# Mutating an antibody Fv against Q58428

The target is the protein with UniProt accession Q58428.

Target sequence: SGGKDINYIEVNYEIKKGSLFPPGFVDCNENISYNDEVVLIKDDTFLGIGRALMSGFEMKKAKHGALVNIRNVKS

Starting Fv, with each chain numbered sequentially: VH: QITLKESGPTLVKPTQTLTLTCSFSGFSLTTSGMGVGWIRQPPGKALEWLALIDWDDDKYHTTSLKTRLTISKDTSKNQVVLTMTNMDPVDTATYYCAREYSDSWSGSDAFDIWGQGTTVTVSS VL: ELVLTQPPSVSAAPGQKVTISCSGSSSNIESNYVSWYQQLPGTAPKLLIYDNNKRPSGIPDRFSGSKSGTSATLGITGLQTGDEADYYCGTWDSSKRAYVFGGGTELTVL

Structure prediction before any mutation:
């Protein structure tokens, strides 16, 4: 669907409020910019909302440091 | 049981190159999320992080020493090697290697298992 | 100058509580998880706290960690003479792309 044009970040685990780090990252929209609001998904399921701490391009290369500040988690 | 042990010369002269080997057992540096780092501590002073090498061969170095440090691994021998050029008396310290492990639940770059350390004296 | 600032020393009587602070910035403590290390005299450091407030197996619950903004705190209750050690905070600094340790805090149990 058109969901791939939004600021999505795909993760490999059930998230918690806090930070997303590289081991939990799978993929993202490369066009995300620092400080953008992002949606976190797993297996096409919405998990929550966060704020980008780097660009999507940088996220795909990062091995250390927080990628996203996770603000809200779907209950 | 997970162990790491540092080896190398204990005395070097100024301007020489120091080569230290970290030999480890009980884990593999091929496992995603694994890393081995080097930390030093001059006598009576604070810990100073030097370098880290990850399972996928990405390398990181403290900025102030980047041009002097090289880190590499031999995963078949369970070894990580640190090379530091142009040694100076201020580099006298105990050098530790330590394991770092992260998974999707933990984002901490914590060093959970440390070697005993090896003391290197740089004396003219 | 140190990236992470800790008090050089703290002291308290056996059985009492101490806290040790670690001050950093948005690129390290605020964004990333903080760890604490204990270094007993003459020994290698040992991981005491990871992910801000979690304890590895074997670390008693009288050791605790917390984080607020750009500061982290290690708490130790029920002080014992065996707790005399240097304590270091550590975390990843995203702007430097490097790990950083605090300057260390010497704990004396009087």
């Amino acid at each position: 669907s058109g969901g791939k044009d939004i600021n999505y970040i795909e993760v490999n685990y059930e998230i918690k409020k806090g930070s997303l780090f590289p081991p939990g990252f799978v993929d993202c929209n490369e066009n995300i910019s620092y400080n953008d609001e992002v949606v976190l998904i797993k297996d096409d399921t919405f998990l929550g909302i966060g704020r980008a701490l780097m660009s999507g391009f940088e996220m795909k290369k990062a091995k250390h440091g927080a990628l996203v500040n996770i603000r809200n988690v779907k209950s | 049981q997970i162990t790491l042990k540092e080896s190398g010369p204990t005395l070097v002269k100024p301007t020489q190159t120091l080569t230290l080997t970290c030999s480890f057992s009980g884990f593999s540096l091929t496992t995603s999320g694994m890393g081995v780092g080097w930390i030093r501590q001059p006598p009576g002073k604070a810990l100073e992080w030097l370098a880290l090498i990850d399972w996928d061969d990405d390398k990181y170095h403290t900025t102030s020493l980047k041009t002097r440090l090289t880190i590499s691994k031999d995963t078949s021998k369970n070894q990580v090697v640190l090379t530091m050029t142009n040694m100076d008396p201020v580099d006298t310290a105990t050098y530790y290697c330590a394991r770092e492990y992260s998974d999707s639940w933990s984002g901490s770059d914590a060093f959970d298992i440390w070697g005993q350390g090896t003391t290197v004296t740089v004396s003219s | 100058e140190l990236v992470l600032t800790q008090p050089p020393s703290v002291s308290a009587a056996p059985g009492q509580k101490v806290t040790i602070s670690c001050s950093g910035s948005s690129s390290n403590i605020e964004s990333n998880y903080v760890s604490w290390y204990q270094q007993l005299p003459g020994t290698a450091p040992k991981l005491l706290i990871y992910d801000n407030n979690k304890r590895p197996s074997g670390i008693p619950d009288r050791f605790s960690g917390s984080k607020s903004g750009t500061s982290a705190t290690l708490g130790i209750t029920g002080l014992q003479t065996g707790d005399e050690a240097d304590y270091y905070c550590g975390t990843w600094d995203s702007s430097k792309r490097a790990y950083v340790f605090g300057g260390g805090t010497e704990l004396t149990v009087l």

Every structure and outcome here is a model's prediction, and none has been tested experimentally.

## VH D54->L, VL S31->E and VL S94->Y

VH D54 hydrogen-bonds to target H64, while both VL serines only graze the target. What do these mutations do to binding?

Result: They are predicted to impair it, so the starting design remains the incumbent. No reliable pose emerges. Leucine cannot make aspartate's hydrogen bond, but any of the three could be responsible.

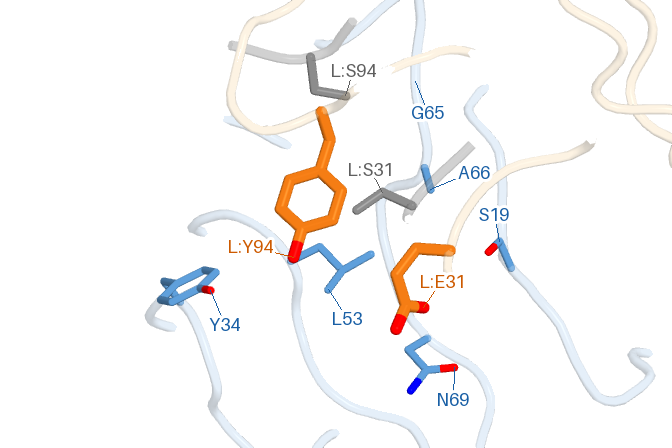
VL S31->E and S94->Y near target S19, G65 and A66, with old side chains gray, new ones orange and target residues blue. Only one of the repeated predictions is pictured each time, with dashes for its possible hydrogen bonds; the description keeps to bonds found in a majority of the models.

## VH S102->Y, S104->F and W105->Y, with VL S31->N and S95->W

VH S104 and W105 rest against target Y13, with W105 also reaching target K16. The other three serines touch little or nothing. If we mutate all five, do we lose affinity?

Result: No, predicted affinity rises greatly, and this variant becomes the incumbent.

The pose shifts. VH Y102 lies against target K63 and H64, bonding to the K63 backbone, while VH F104 covers target P23, which VH Y105 grazes. VL N31 hydrogen-bonds to target S19, and VL W95 meets target Y34. Larger side chains probably fill space the serines left empty, though no single mutation can be credited.

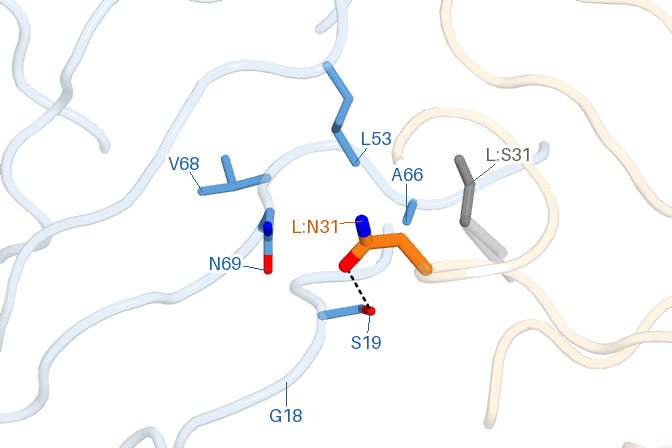
VL S31->N beside target S19, L53 and N69.

## VH Y105->W, VH S106->E and VL W95->Y

VH Y105 and S106 skim target P23 and F21 respectively, and VL W95 leans on target Y34. What is the verdict?

Result: Neutral; predicted binding is flat, and the incumbent stays. VL Y95 still reaches target Y34, suggesting that a smaller ring suffices. VH W105 sits more snugly on target P23, while VH E106 remains peripheral.

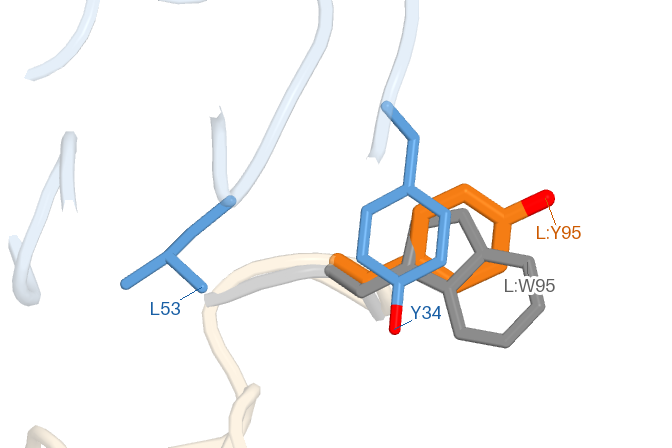
VL W95->Y beside target Y34 and L53.

## VL N32->M and W92->H

VL N32 hydrogen-bonds to the backbone of target A66, and VL W92 covers target H64 and G65. Keep, cut, or indifferent?

Result: Cut; predicted binding worsens sharply, and the Fv cannot be placed with confidence. Methionine lacks asparagine's amide and histidine offers less surface than tryptophan, so either could loosen the hold on this target loop.

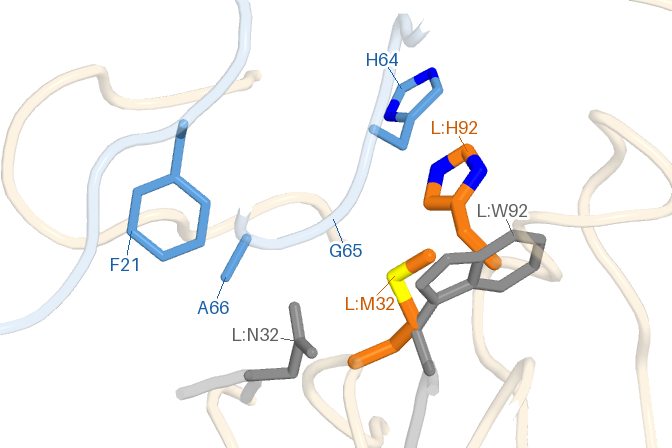
VL N32->M and W92->H near target H64, G65 and A66.

## VH L52->Y and VL W95->T

VH L52 touches target H64, and VL W95 touches target Y34. Would this pair mature affinity?

Result: No, it erodes predicted affinity and is dropped. VH Y52 hydrogen-bonds to target H64, but VH Y60 and E100 stop doing so. VL T95 keeps target Y34 and bonds to the target L53 backbone. The new bonds may not repay the lost ones or the missing ring.

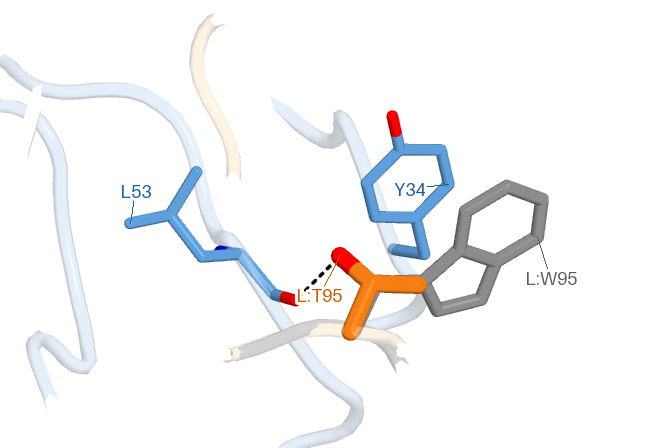
VL W95->T beside target Y34 and L53.

## VL Y33->W and W95->Y

VL Y33 sits against target F21, and VL W95 against target Y34. Would ordering this variant give us a better binder?

Result: Yes, a better one by prediction, and the new incumbent. VL Y95 retains target Y34 and adds a backbone-to-backbone hydrogen bond with target L53, while VL W33 only brushes target F21. Tyrosine may let the loop settle closer, although it brought no gain alongside different mutations earlier.

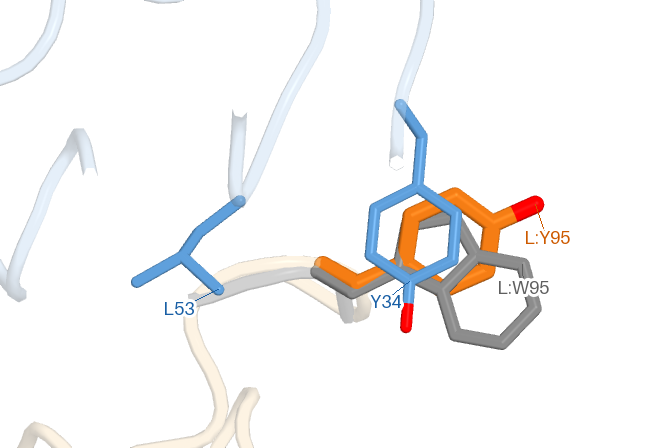
VL W95->Y with target Y34 and L53.

## VH L52->H, VH Y105->W and VL W33->Y

VH Y105 now rests on target P23, while VH L52 and VL W33 skim target H64 and F21 respectively. What happens to binding?

Result: No effect is predicted, so the incumbent stays. VH H52 and W105 reproduce the old contacts, and VL Y33 makes no steady one. Little seems to depend on these swaps.

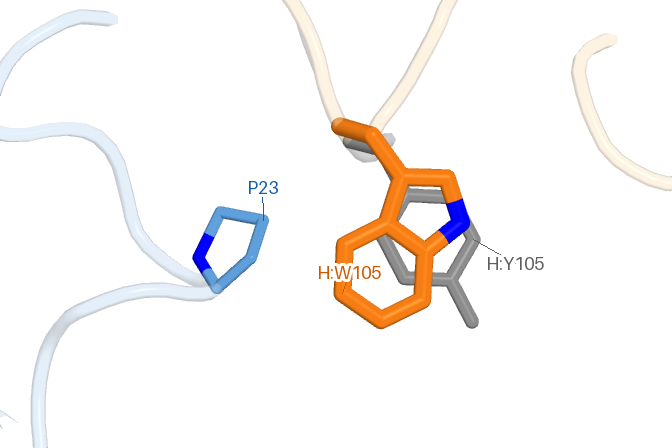
VH Y105->W beside target P23.

## VH W55->F, VH Y105->W and VL W33->Y

VH W55 has no lasting target contact, VH Y105 meets target P23, and VL W33 grazes target F21. Do we lose affinity?

Result: No, computed affinity is kept, as is the incumbent. VH W105 spans target P23 and G24, apparently to little benefit, while the other two new residues make no steady contact.

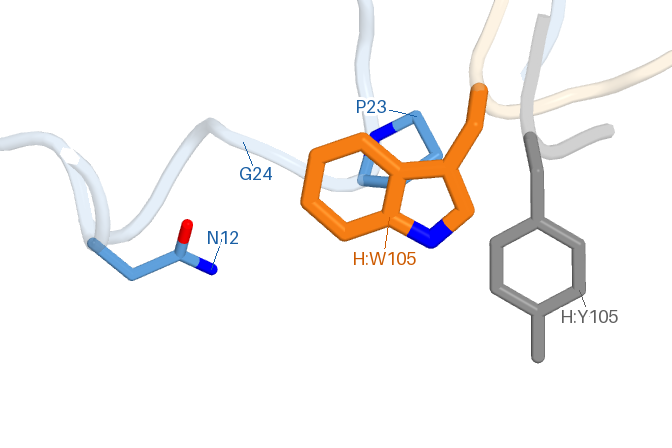
VH Y105->W near target N12, P23 and G24.

## VL S26->V

VL S26, in CDR-L1, lightly touches target L53. What verdict does valine get?

Result: Unfavourable; predicted binding goes down, so serine stays. Valine only grazes target L53 and N69, while VH F104 and Y105 lose their hold on the target's P22/P23 patch. Local contacts do not explain the drop, which may reflect a slight reseating of the Fv.

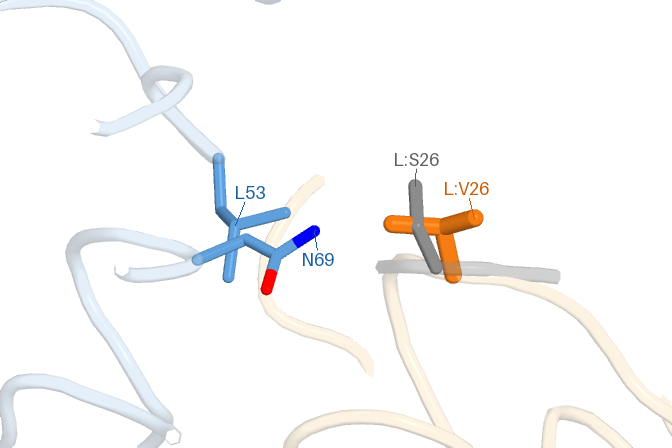
VL S26->V near target L53 and N69.

## VL N31->Y and R97->V

VL N31 bonds to target S19 through both backbone and side chain, and VL R97 forms a salt bridge with target E58. Keep, cut, or indifferent?

Result: Cut; modelled binding is far worse. VL Y31 keeps the backbone bond but trades the other for one to target N69, and VL V97 cannot pair with a charge. Either loss could explain the fall.

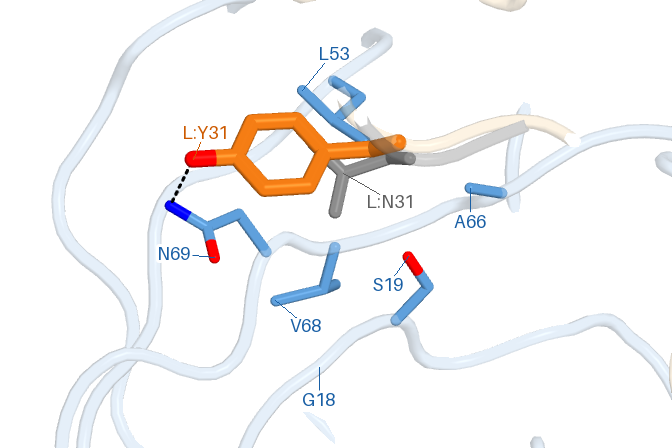
VL N31->Y beside target S19, L53 and N69.

## VH W55->Y, VH F104->W and VL W33->Y

VH F104 covers target P22 and P23, while the two tryptophans touch little or nothing. Is this an affinity-maturing change?

Result: Yes, predicted affinity matures slightly, and all three carry forward. VH W104 also reaches target K63, VH D109 bonds to target H64, and VH Y102 switches its bond to the target G65 backbone. Neither new tyrosine makes steady contact, so the larger ring is a plausible but unproven cause.

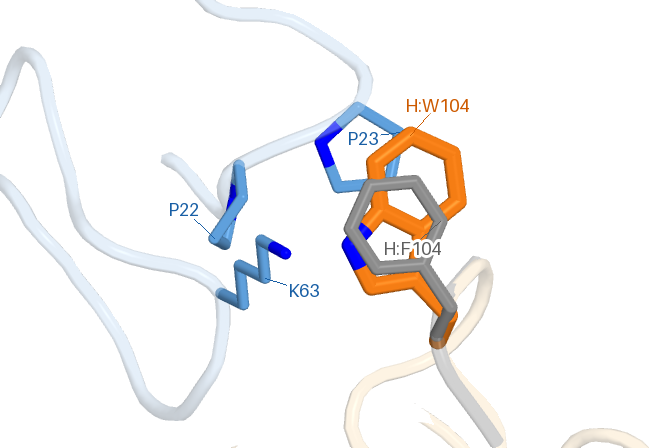
VH F104->W beside target P22, P23 and K63.

## VH W104->F, Y105->W and G107->S

VH W104 spans target P22, P23 and K63, VH Y105 shares P23, and VH G107 skims target F21. Would this variant be a better binder?

Result: No, it is predicted to be worse and is dropped. VH F104 loses target K63, VH W105 keeps target P23, and VH S107 presses on target F21. VH E100 loses its bond to target H64. CDR-H3 may need glycine's flexibility.

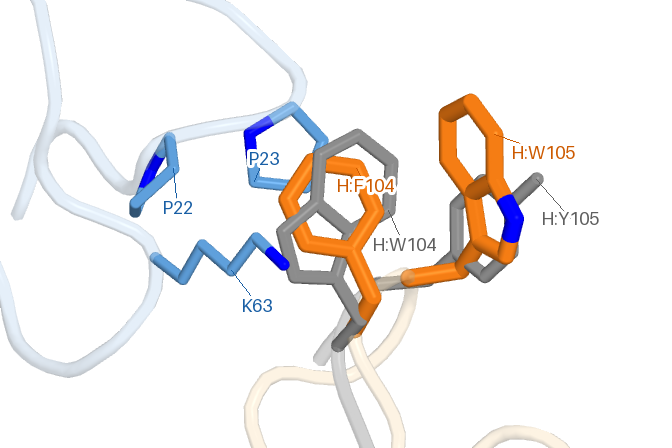
VH W104->F and Y105->W near target P22, P23 and K63.

## VH W104->F, Y105->W and D109->H

The same ring swaps over the target prolines now accompany a mutation of VH D109, which hydrogen-bonds to target H64. How does binding respond?

Result: No change is predicted, and the incumbent holds. VH H109 only grazes target H64, but VH Y60 gains a bond to it, perhaps compensating. This points to VH G107->S as the previous variant's likely problem.

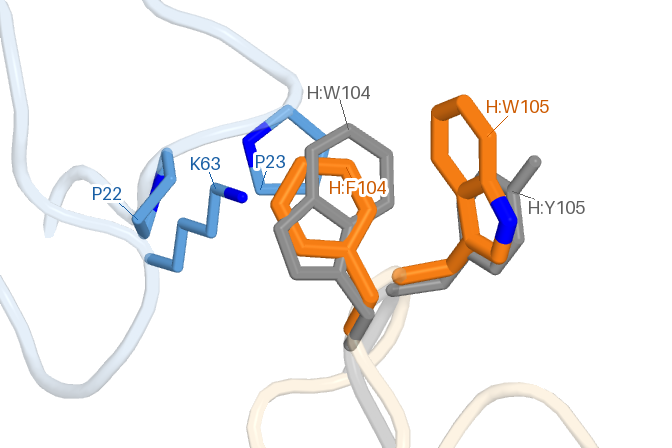
VH W104->F and Y105->W with target P22, P23 and K63.

## VH Y102->E

VH Y102, in CDR-H3, lies against target H64 and bonds to the target G65 backbone. Does glutamate cost us affinity?

Result: Yes, predicted affinity falls steeply, so tyrosine stays. VH E102 bonds to target H64, but the backbone bond disappears, and VH Y60's packing and VH E100's bond with that histidine go too. The site probably needs the ring, and another acid near VH E100 may be repelled.

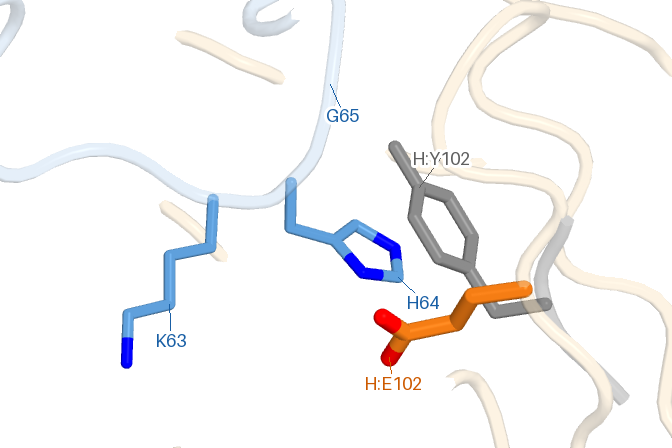
VH Y102->E beside target K63, H64 and G65.

## VH W104->F, Y105->W and D109->L

VH W104 and Y105 cover the target's proline patch, and VH D109 bonds to target H64. What is the verdict with leucine?

Result: Neutral; computed binding is flat, and nothing carries forward. The new rings keep the same partners, and VL contacts aside, VH L109 simply rests against target H64. The aspartate's hydrogen bond again looks dispensable.

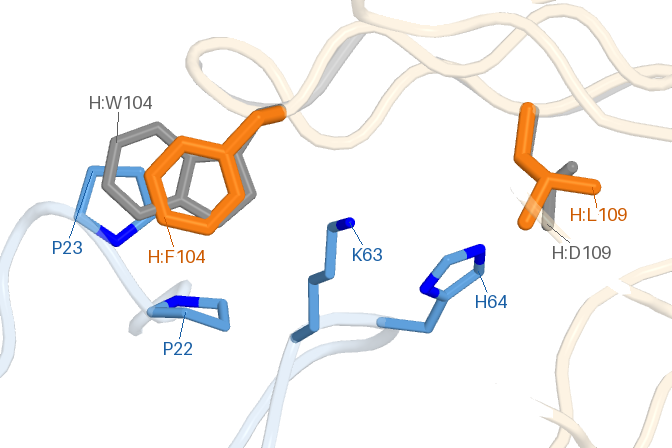
VH W104->F and D109->L near target P22, P23, K63 and H64.

## VH W104->Y, VL K96->R and VL A98->G

VH W104 touches target P22, P23 and K63, while neither CDR-L3 residue has a steady partner. Keep, cut, or indifferent?

Result: Indifferent; predicted binding is flat, so the incumbent remains. VH Y104 preserves those contacts, and VL R96 and G98 add none. Elsewhere, a new bond from VL R97 to the target H64 backbone may offset some lost packing.

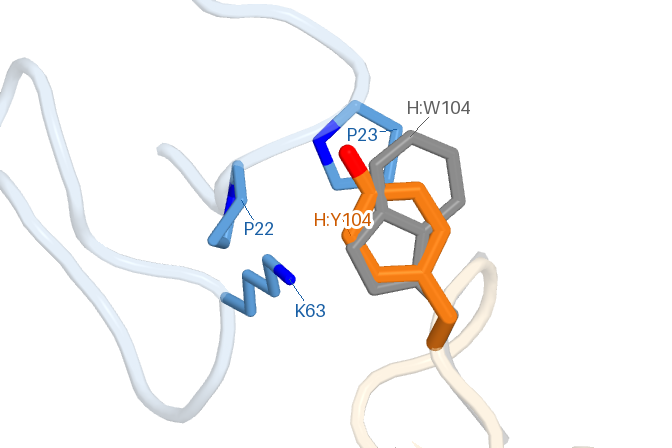
VH W104->Y beside target P22, P23 and K63.

## VH W104->Y

Here the tryptophan over target P22, P23 and K63 is the only residue mutated. Would ordering this give us a better binder?

Result: Yes, it is predicted to be slightly better and becomes the incumbent. Tyrosine touches the same residues, so contacts do not explain the gain. The previous variant's VL mutations may have masked it.

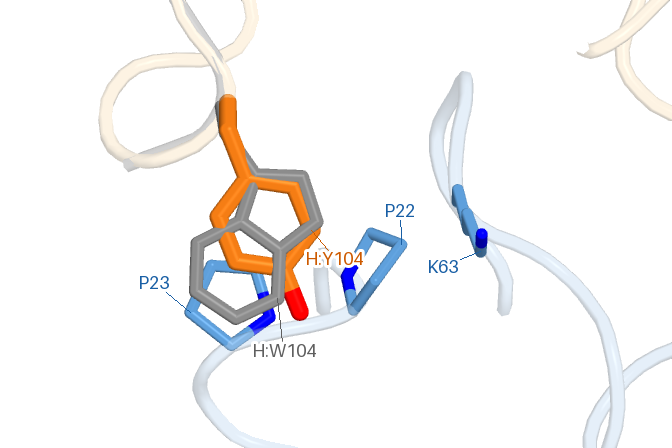
VH W104->Y with target P22, P23 and K63.

## What this target wants

This last variant is the best overall, with a confidently modelled interface and far better predicted binding than the start. It carries VH W55->Y, S102->Y, S104->Y and W105->Y, plus VL S31->N and S95->Y.

Final Fv: VH: QITLKESGPTLVKPTQTLTLTCSFSGFSLTTSGMGVGWIRQPPGKALEWLALIDYDDDKYHTTSLKTRLTISKDTSKNQVVLTMTNMDPVDTATYYCAREYYDYYSGSDAFDIWGQGTTVTVSS VL: ELVLTQPPSVSAAPGQKVTISCSGSSSNIENNYVSWYQQLPGTAPKLLIYDNNKRPSGIPDRFSGSKSGTSATLGITGLQTGDEADYYCGTWDSYKRAYVFGGGTELTVL

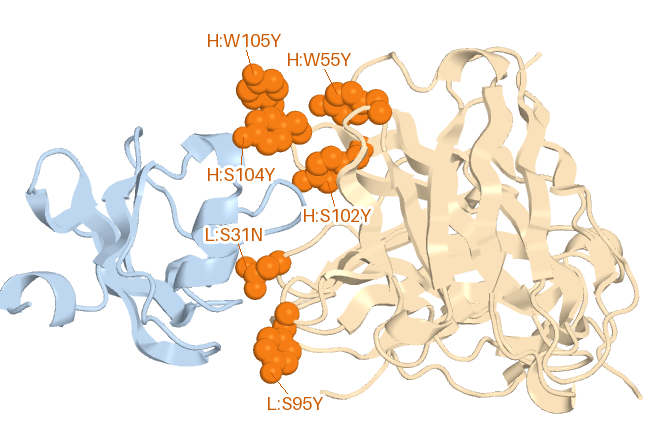
The final complex, with the target pale blue, the binder pale orange and side chains that differ from the start as orange spheres.

The predictions favour surrounding the target's K63 to A66 loop. Aromatic VH Y60, VH Y102 and VL W92 enclose target H64, with VH E100 supplying a hydrogen bond. Acidic VH D56 and D58 pair with target K63, while polar VL N32 and S94 bond to the target A66 backbone.

Around that core, they favour rings at VH 104 and 105 over the target prolines, asparagine at VL 31 for target S19, tyrosine at VL 95 for target Y34, and arginine at VL 97 for target E58. VH 55, VH 109 and VL 33 appear more tolerant.

They argue most directly against VH Y102->E and VL S26->V. Combined mutations also suggest keeping VH G107 and leaving VL N31, N32, W92 and R97 intact.